# Fitting an antibody to a DUF2218 domain

How does a binder grip a surface where positive charges, histidines and oily side chains sit together? Covering a polar group strips away its water and calls for a replacement partner, while hydrophobic groups need a matching shape. A site of helices and loops on a bacterial DUF2218 domain-containing protein poses both problems to our binder, an antibody Fv. All structures and outcomes here are computed predictions, not measurements.

Target: MTLLAAHARVATPTPERYVTRLCKHFAHKVEVERDEGHGRIAFPFGTCTLDAEPDTLVMRVEGDDAEAVSRLEDVVTRHLHGFVPAGESLAVTWTAA

Starting binder: VH: EVQLVESGGGLIQPGGSLRLSCAASGLTLSKSFMSWVRQAPGKGLEWVSVIARDGETDYADSVKGRFTISRDNSKNTLYLQMNSLRAEDTAVYYCARIGWFFSSWGQGTLVTVSS VL: DIQMTQSPSSLSASVGDRVTITCQASQDIISEFNWYQQKPGKAPKLLIYDYKYLHTGVPSRFSGSGSGTDFTFTISSLQPEDIATYYCQQDYESRYTFGQGTRLEIK

Predicted complex (target, then binder):
Amino acid sequence: MTLLAAHARVATPTPERYVTRLCKHFAHKVEVERDEGHGRIAFPFGTCTLDAEPDTLVMRVEGDDAEAVSRLEDVVTRHLHGFVPAGESLAVTWTAA
Amino acid sequence: EVQLVESGGGLIQPGGSLRLSCAASGLTLSKSFMSWVRQAPGKGLEWVSVIARDGETDYADSVKGRFTISRDNSKNTLYLQMNSLRAEDTAVYYCARIGWFFSSWGQGTLVTVSS
Amino acid sequence: DIQMTQSPSSLSASVGDRVTITCQASQDIISEFNWYQQKPGKAPKLLIYDYKYLHTGVPSRFSGSGSGTDFTFTISSLQPEDIATYYCQQDYESRYTFGQGTRLEIK
Repeated sequence: MTLLAAHARVATPTPERYVTRLCKHFAHKVEVERDEGHGRIAFPFGTCTLDAEPDTLVMRVEGDDAEAVSRLEDVVTRHLHGFVPAGESLAVTWTAA
Repeated sequence: EVQLVESGGGLIQPGGSLRLSCAASGLTLSKSFMSWVRQAPGKGLEWVSVIARDGETDYADSVKGRFTISRDNSKNTLYLQMNSLRAEDTAVYYCARIGWFFSSWGQGTLVTVSS
Repeated sequence: DIQMTQSPSSLSASVGDRVTITCQASQDIISEFNWYQQKPGKAPKLLIYDYKYLHTGVPSRFSGSGSGTDFTFTISSLQPEDIATYYCQQDYESRYTFGQGTRLEIK
């Protein structure tokens, strides 16, 4: 089976904050590996990796098929948006790899 | 195939103690969030307790301090130690892996607390 | 704890009707909740997870929607085999609280 992938580059002054928040949130549900500025979340239907780059949060997802990738994109985007402080917004655009 | 088999239910007097067991196959307890969920006769589902992959535990307020969830990874068996039992603890107790899209349930074991 | 308030507590409908059940969380749970069906004498069965995704083998007449604190479960055309009690359950945090349940009956 060939894994399908997508990524999103999200402009933010606080990318490490979001790596930490996303990883801490999912740690009670699924396996999470976290280093400073990096995270990997192992969902049952695929994986998400998070990297903090200067002024950019990089999110990558991999799944077995297009439905799995779409579910990963939805889950990750919804949670990122849920962690954004009131009155702020983050633009998320996923690009197939 | 995942199978969860509860045992250890029965009739007990108020103030008594009872230990429930859940033998698991088709999943590895040390890699799973495992829960006990109970249902009083004719009533709804009530989450009771969870044990995380790393062994951290949590409990519903109604049972905290009286019930203890634990597991034996070498036997792949989940436990619920129930102390200071009360009439309102009367229920069918389910061993379950739930949350996200996981939905594996045992058949349930009945605990009746009555004088 | 996160409280899940389910409405209505009971519902009577005819075969073919559209049925709607609601669930309200006491705080924002980022749509992390599930819908279960339970028939008498059986363990609960997961129908919908993560607010809108159908579990394997669940018929398409079942659907879920909502956001924030307000969530809706819908059966588009009620069938006789849908007689059951339905529960919402949050999995936002590890204390997986359930709604009170909705008993669904056929008129």

Numbering is sequential along each chain, without an antibody scheme. Binder residues are marked heavy or light; unmarked residues belong to the target. Each trial modifies the baseline, the best design so far.

## Trial 1

Predicted binding by the heavy F33->L + light Y51->I + light S94->P variant resembles that of the baseline, which stays. Heavy L33 and light P94 rest against target H28 as their predecessors do, suggesting that this contact accepts several shapes. Light I51 only grazes R78, where the tyrosine packs.

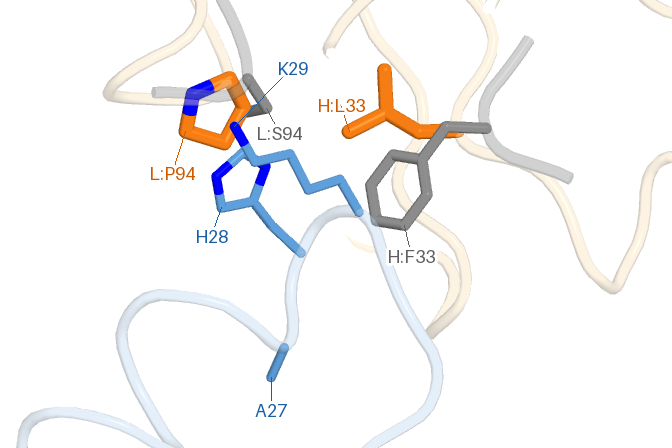
Heavy F33->L and light S94->P near target A27, H28 and K29, with old side chains gray, new ones orange and target residues blue. Dashes in these pictures mark polar contacts in a single prediction; the text goes by what most predictions agree on, which may be fewer bonds.

## Trial 2

If light E32->D + light F33->L + light K52->D is introduced, binding is predicted to improve greatly, and this becomes the baseline. In CDR-L1, light D32 keeps the glutamate's hydrogen bonds to target H25 and H79 and its salt bridge to K29, using a shorter, less flexible side chain. In CDR-L2, light D52 reverses a charge and pairs with R71. Light L33 makes no lasting contact, while the light D91 backbone gains a hydrogen bond to H28. No single swap can take the credit.

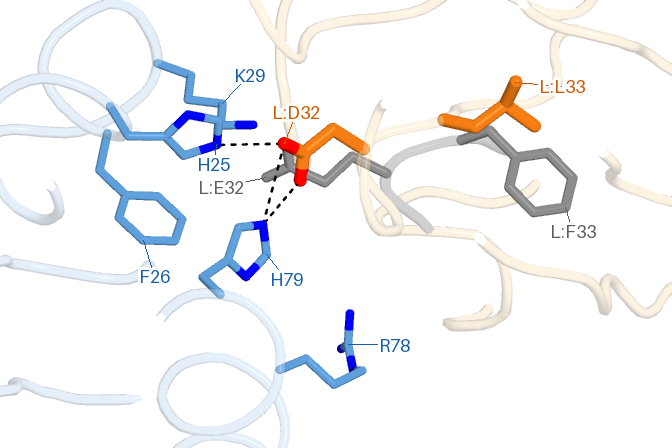
Light E32->D and light F33->L, shown with target H25, K29 and H79.

## Trial 3

Heavy F33->D + light D50->Y + light Y53->K is predicted to render the binder less potent, so the baseline stands. Light Y50 trades salt bridges with target R71 and R78 for packing against V75 and H79. Light K53 brings positive charge beside R71, and heavy D33 hydrogen-bonds to H28 but leaves A27. CDR-L3 also loses hydrogen bonds to H28, which may add to the poorer charge match.

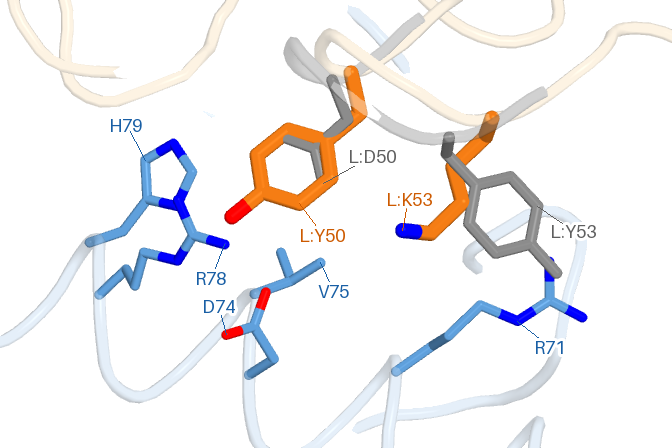
Light D50->Y and light Y53->K near target R71, V75 and R78.

## Trial 4

Modelled binding by the heavy F101->L + light S31->D + light D50->E variant is close to the baseline's, and the swaps are dropped. Heavy L101 still meets target P44. Light D31 gains a salt bridge to R78, while light E50 keeps R78 but loses R71, so these changes may offset each other.

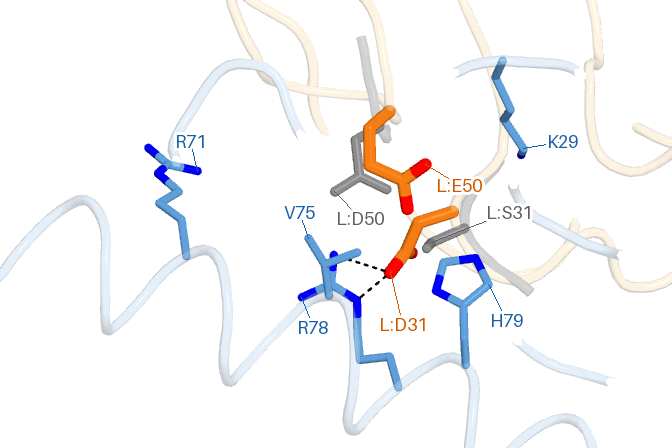
Light D50->E and light S31->D near target R71 and R78.

## Trial 5

If heavy F33->H + heavy W100->H + light S94->L is introduced, binding is expected to weaken, and the baseline holds. Heavy W100, in CDR-H3, lies across target K29 and the hydrophobic patch of F26, F43, P44, F45 and V75. The smaller, more polar histidine retains only K29. Heavy H33 adds hydrogen bonds to the target backbone, but these apparently cannot make up for the other changes.

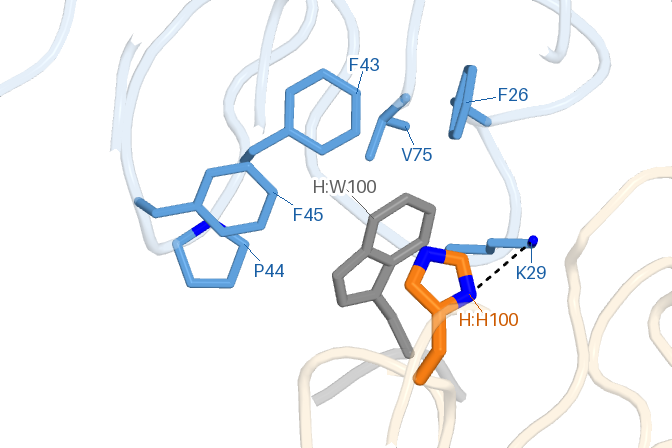
Heavy W100->H beside target F26, K29, F43 and F45.

## Trial 6

Light Y49->R + light D91->L + light S94->L makes for a less potent binder in the prediction and is set aside. In CDR-L3, light L91 loses the salt bridge to target K29 and the backbone hydrogen bond to H28. Light R49, a framework residue, reaches P44, while heavy W100 loses P44 and F45. Either disturbance could contribute.

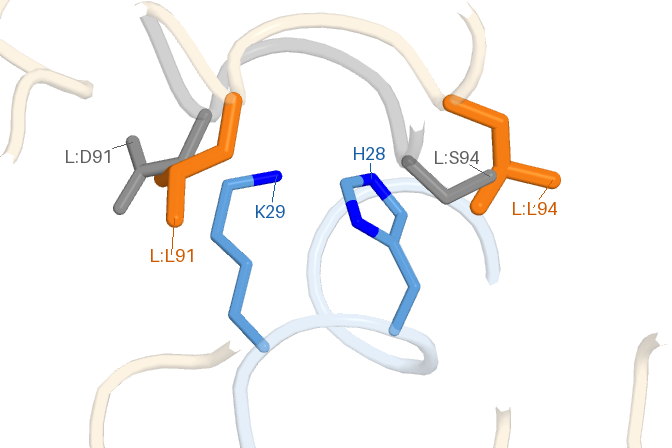
Light D91->L and light S94->L beside target H28 and K29.

## Trial 7

Predicted binding by the heavy G99->Q + heavy W100->Y + light S94->A variant surpasses that of the baseline, and all three swaps carry forward. Heavy Y100 covers most of the same patch, exchanging target V75 for V30, and adds a backbone-to-backbone hydrogen bond with K29. Heavy Q99 hardly meets the target, and light A94 stays against H28. Heavy R53 now pairs with E31 and heavy I98 reaches K29, so the gain may reflect a closer fit along this whole target loop.

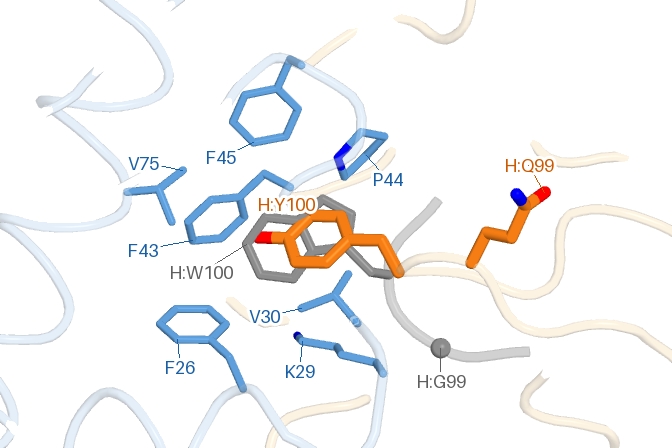
Heavy W100->Y and heavy G99->Q near target K29, V30 and F43.

## Trial 8

If heavy A52->S + heavy Y100->L + light Y96->W is introduced, computed binding stays about the same, and the baseline remains. Heavy L100 reproduces the tyrosine's contacts, so an aromatic ring seems optional. Light W96 touches target H28 without the old hydrogen bond, and heavy position 52 stays out of contact.

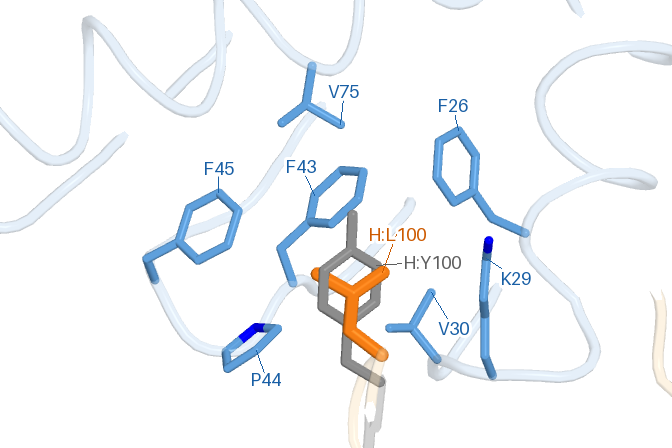
Heavy Y100->L among target F26, K29, F43 and F45.

## Trial 9

Heavy F33->D + light D32->T + light Y96->S is predicted to render the binder far less potent and is discarded. No reliable bound structure emerges, leaving only the old contacts as clues. The swaps remove the heavy CDR-H1 ring lying along target A27 to V30, the acid joining H25, K29 and H79, and a tyrosine bonded to H28. Any of these losses could matter.

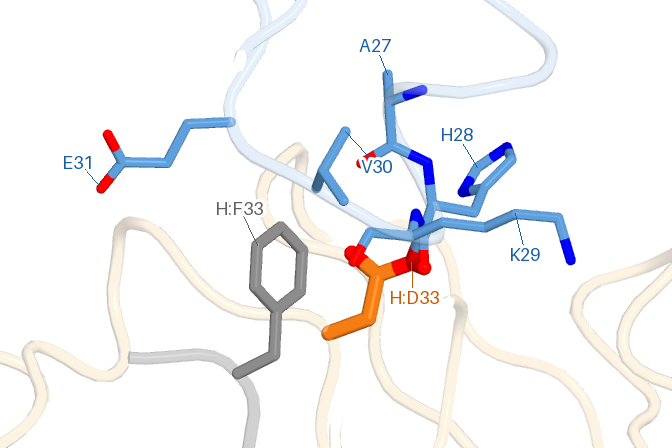
Heavy F33->D beside target A27 through E31.

## Trial 10

Computed binding by the light Y49->W + light D52->Y + light A94->N variant resembles that of the baseline, which is kept. Light W49 adds target R71 to its contact with F45, and light N94 still meets H28. Light Y52 gives up the R71 salt bridge, which therefore looks replaceable.

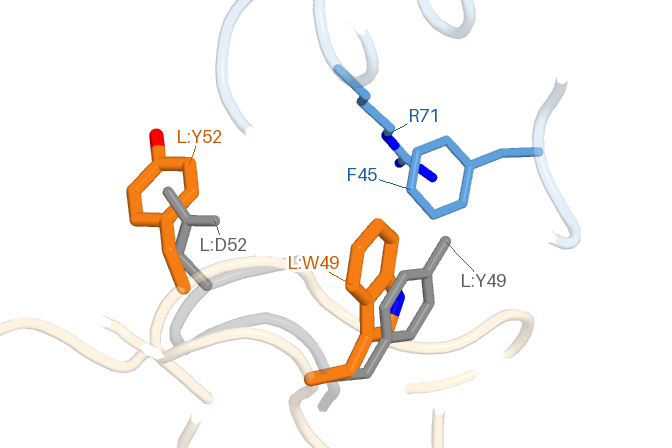
Light Y49->W and light D52->Y near target F45 and R71.

## Trial 11

If light I30->F + light Y92->V + light Y96->F is introduced, predicted binding weakens, so nothing carries forward. Light F30 shifts from target R78 and H79 toward G82, keeping F83. Light V92 loses the hydrogen bond to R21 and most contact with H25, while light F96 lacks the hydroxyl to bond with H28. The cost may be spread across these sites.

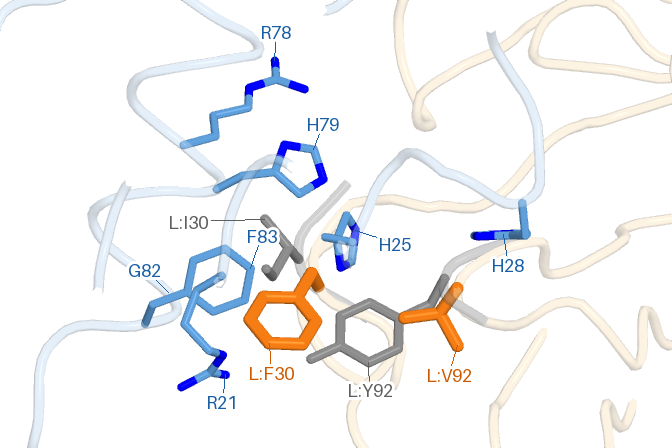
Light I30->F and light Y92->V near target R21, H25, H79 and F83.

## Trial 12

Heavy Y100->K + light D32->E + light Y53->H is expected to leave the binder much less potent, and the baseline stands. The variant cannot be placed on the target with confidence. Lysine would bring charge to the hydrophobic patch, and light H53 might lose the tyrosine's hold on target E67 and R71. Light E32 fits in the starting design, so its extra length alone is an uncertain explanation.

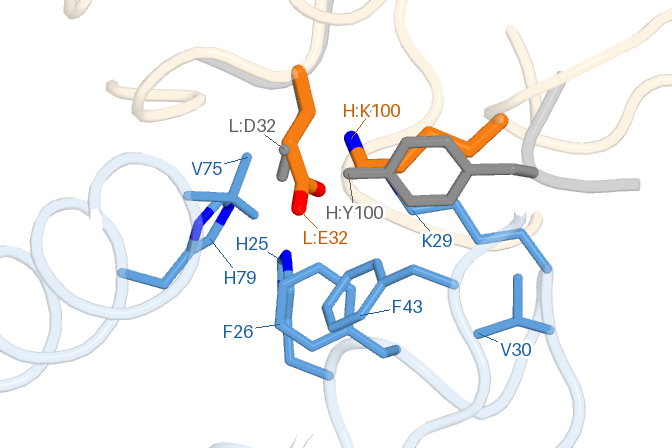
Heavy Y100->K and light D32->E laid onto the baseline's pose, near target H25, F26, K29 and H79.

## Trial 13

Modelled binding by the light D32->P + light Y51->R + light D91->E variant trails far behind the baseline, which stays. Proline cannot supply the aspartate's polar links to target H25, K29 and H79. Light R51 puts positive charge next to R78, where it is probably repelled. Light E91 keeps the K29 salt bridge but loses the backbone hydrogen bonds to H28 and K29.

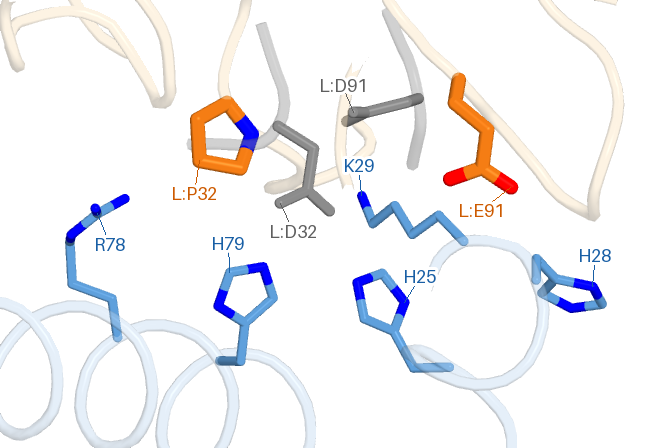
Light D91->E and light D32->P near target H25, H28, K29 and H79.

## Trial 14

If light S31->A + light Y49->L + light Y96->F is introduced, binding is predicted to weaken sharply, and the swaps are dropped. Light A31 rests against target R78, but light L49 leaves F45, light F96 disengages from H28, and heavy Y100 loses F26. These changes suggest a looser fit without fully explaining so large a drop.

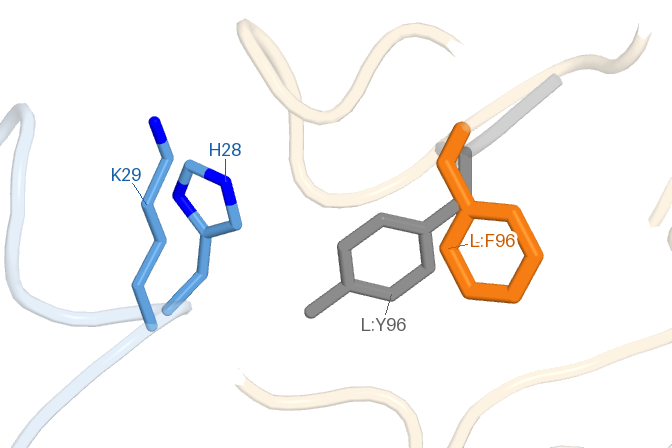
Light Y96->F near target H28 and K29.

## Trial 15

Heavy R53->N + heavy I98->T + heavy Y100->R is predicted to leave the binder about equally potent, so the baseline remains. Heavy N53 loses the salt bridge to target E31, heavy T98 loosens from K29, and heavy R100 keeps only its backbone bond to K29. New hydrogen bonds from heavy Q99 to the A27 and V30 backbone may compensate. Packing by heavy position 100 is apparently not indispensable.

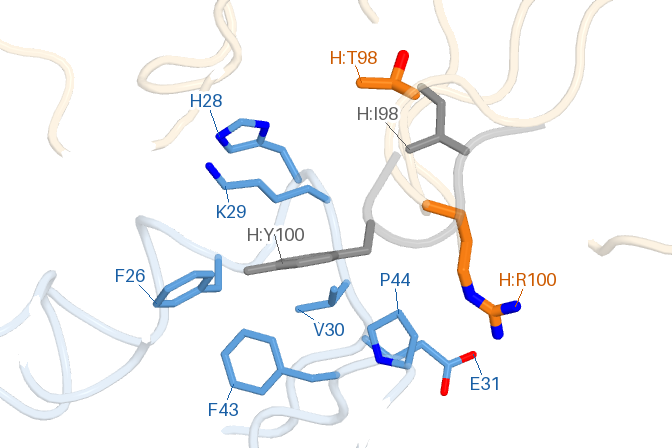
Heavy Y100->R and heavy I98->T near target F26, K29 and V30.

## Trial 16

Predicted binding by the heavy Y100->H + light D91->N + light Y92->R variant falls far short of the baseline, which holds. Heavy H100 keeps its contacts apart from target F45. Neutral light N91 loses the K29 salt bridge and its H28 backbone bond. Light R92 trades R21 for hydrogen bonds to H25 and H28, and light I30 comes away from R78 and H79. Several losses may combine here.

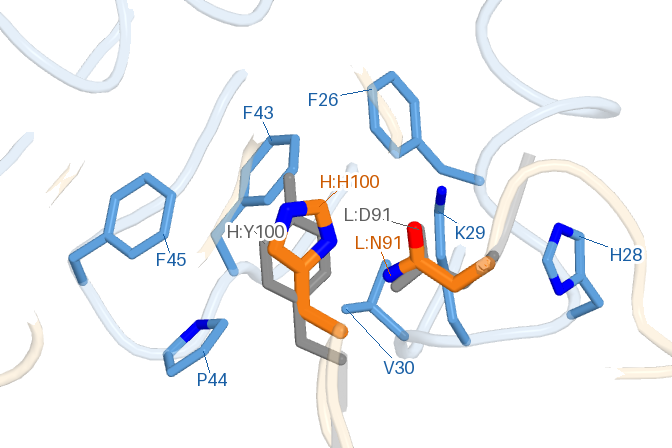
Heavy Y100->H and light D91->N near target H28, K29 and F45.

## Trial 17

If heavy Y100->W + light Y92->S + light Y96->T is introduced, modelled binding changes little, and the baseline is kept. Heavy W100 reaches target V75 but leaves F26 and V30. The small CDR-L3 side chains give up most of the tyrosines' contacts, perhaps offset by light D50 regaining its R78 salt bridge.

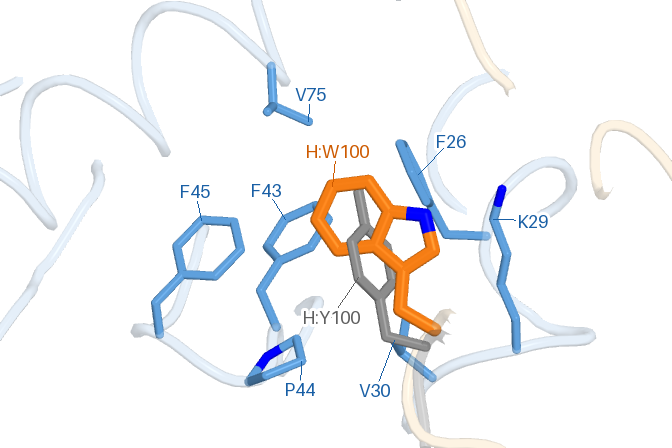
Heavy Y100->W beside target K29, F43, F45 and V75.

## Trial 18

Light D52->N + light D91->G + light Y92->R is expected to leave potency about the same and is not adopted. Light N52 releases target R71, and light R92 again bonds to H25 and H28. Light G91 has no salt bridge, yet keeps the backbone hydrogen bonds to H28 and K29. Leucine, glutamate and asparagine each lose the one to H28, suggesting that backbone geometry matters more here than charge.

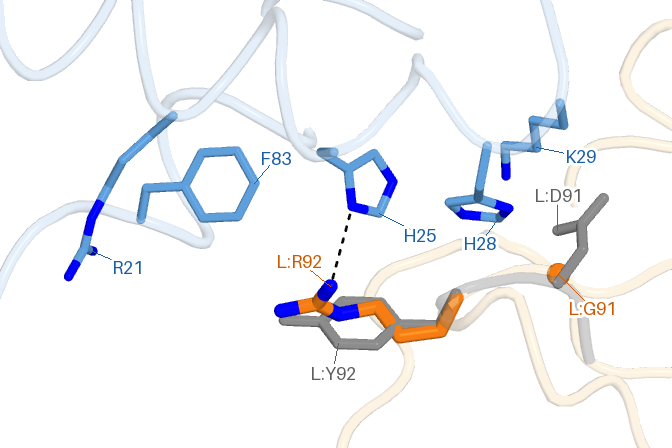
Light Y92->R and light D91->G near target R21, H25, H28 and K29.

## The resulting design

The best design comes from trial 7, with predicted binding far better than the start's and a confidently modelled interface. It carries heavy G99->Q + heavy W100->Y + light E32->D + light F33->L + light K52->D + light S94->A.

Final binder: VH: EVQLVESGGGLIQPGGSLRLSCAASGLTLSKSFMSWVRQAPGKGLEWVSVIARDGETDYADSVKGRFTISRDNSKNTLYLQMNSLRAEDTAVYYCARIQYFFSSWGQGTLVTVSS VL: DIQMTQSPSSLSASVGDRVTITCQASQDIISDLNWYQQKPGKAPKLLIYDYDYLHTGVPSRFSGSGSGTDFTFTISSLQPEDIATYYCQQDYEARYTFGQGTRLEIK

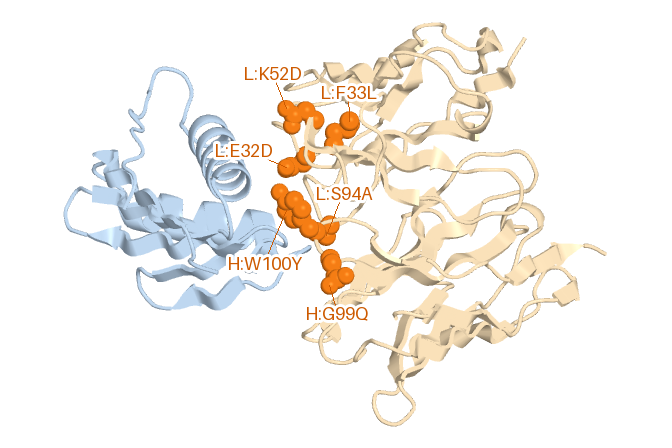
The whole complex, with the target pale blue, the binder pale orange and side chains that differ from the start as orange spheres.

## What this target wants

Because swaps come in groups, these preferences are inferences. The predictions favor a short acid at light 32, linking target H25, K29 and H79; every variant replacing that aspartate fares far worse. They also favor a residue at light 91, aspartate or glycine, that preserves backbone bonds to H28 and K29.

At heavy 100, tyrosine, tryptophan or leucine can cover the patch around target F43 while bonding to the K29 backbone. Arginine is tolerated in one setting, whereas histidine and lysine appear only in variants with weaker predicted binding. The predictions also lean toward a hydrophobic residue at heavy 33, against H28, and an aromatic one at light 49, against F45.

Acids suit the region facing target R71 and R78, although individual salt bridges look expendable, and light 92, 94 and 96 each tolerate some variety. The predictions argue against adding positive charge beside those arginines, placing an acid at heavy 33, or disturbing the light chain's hold around H28 and K29.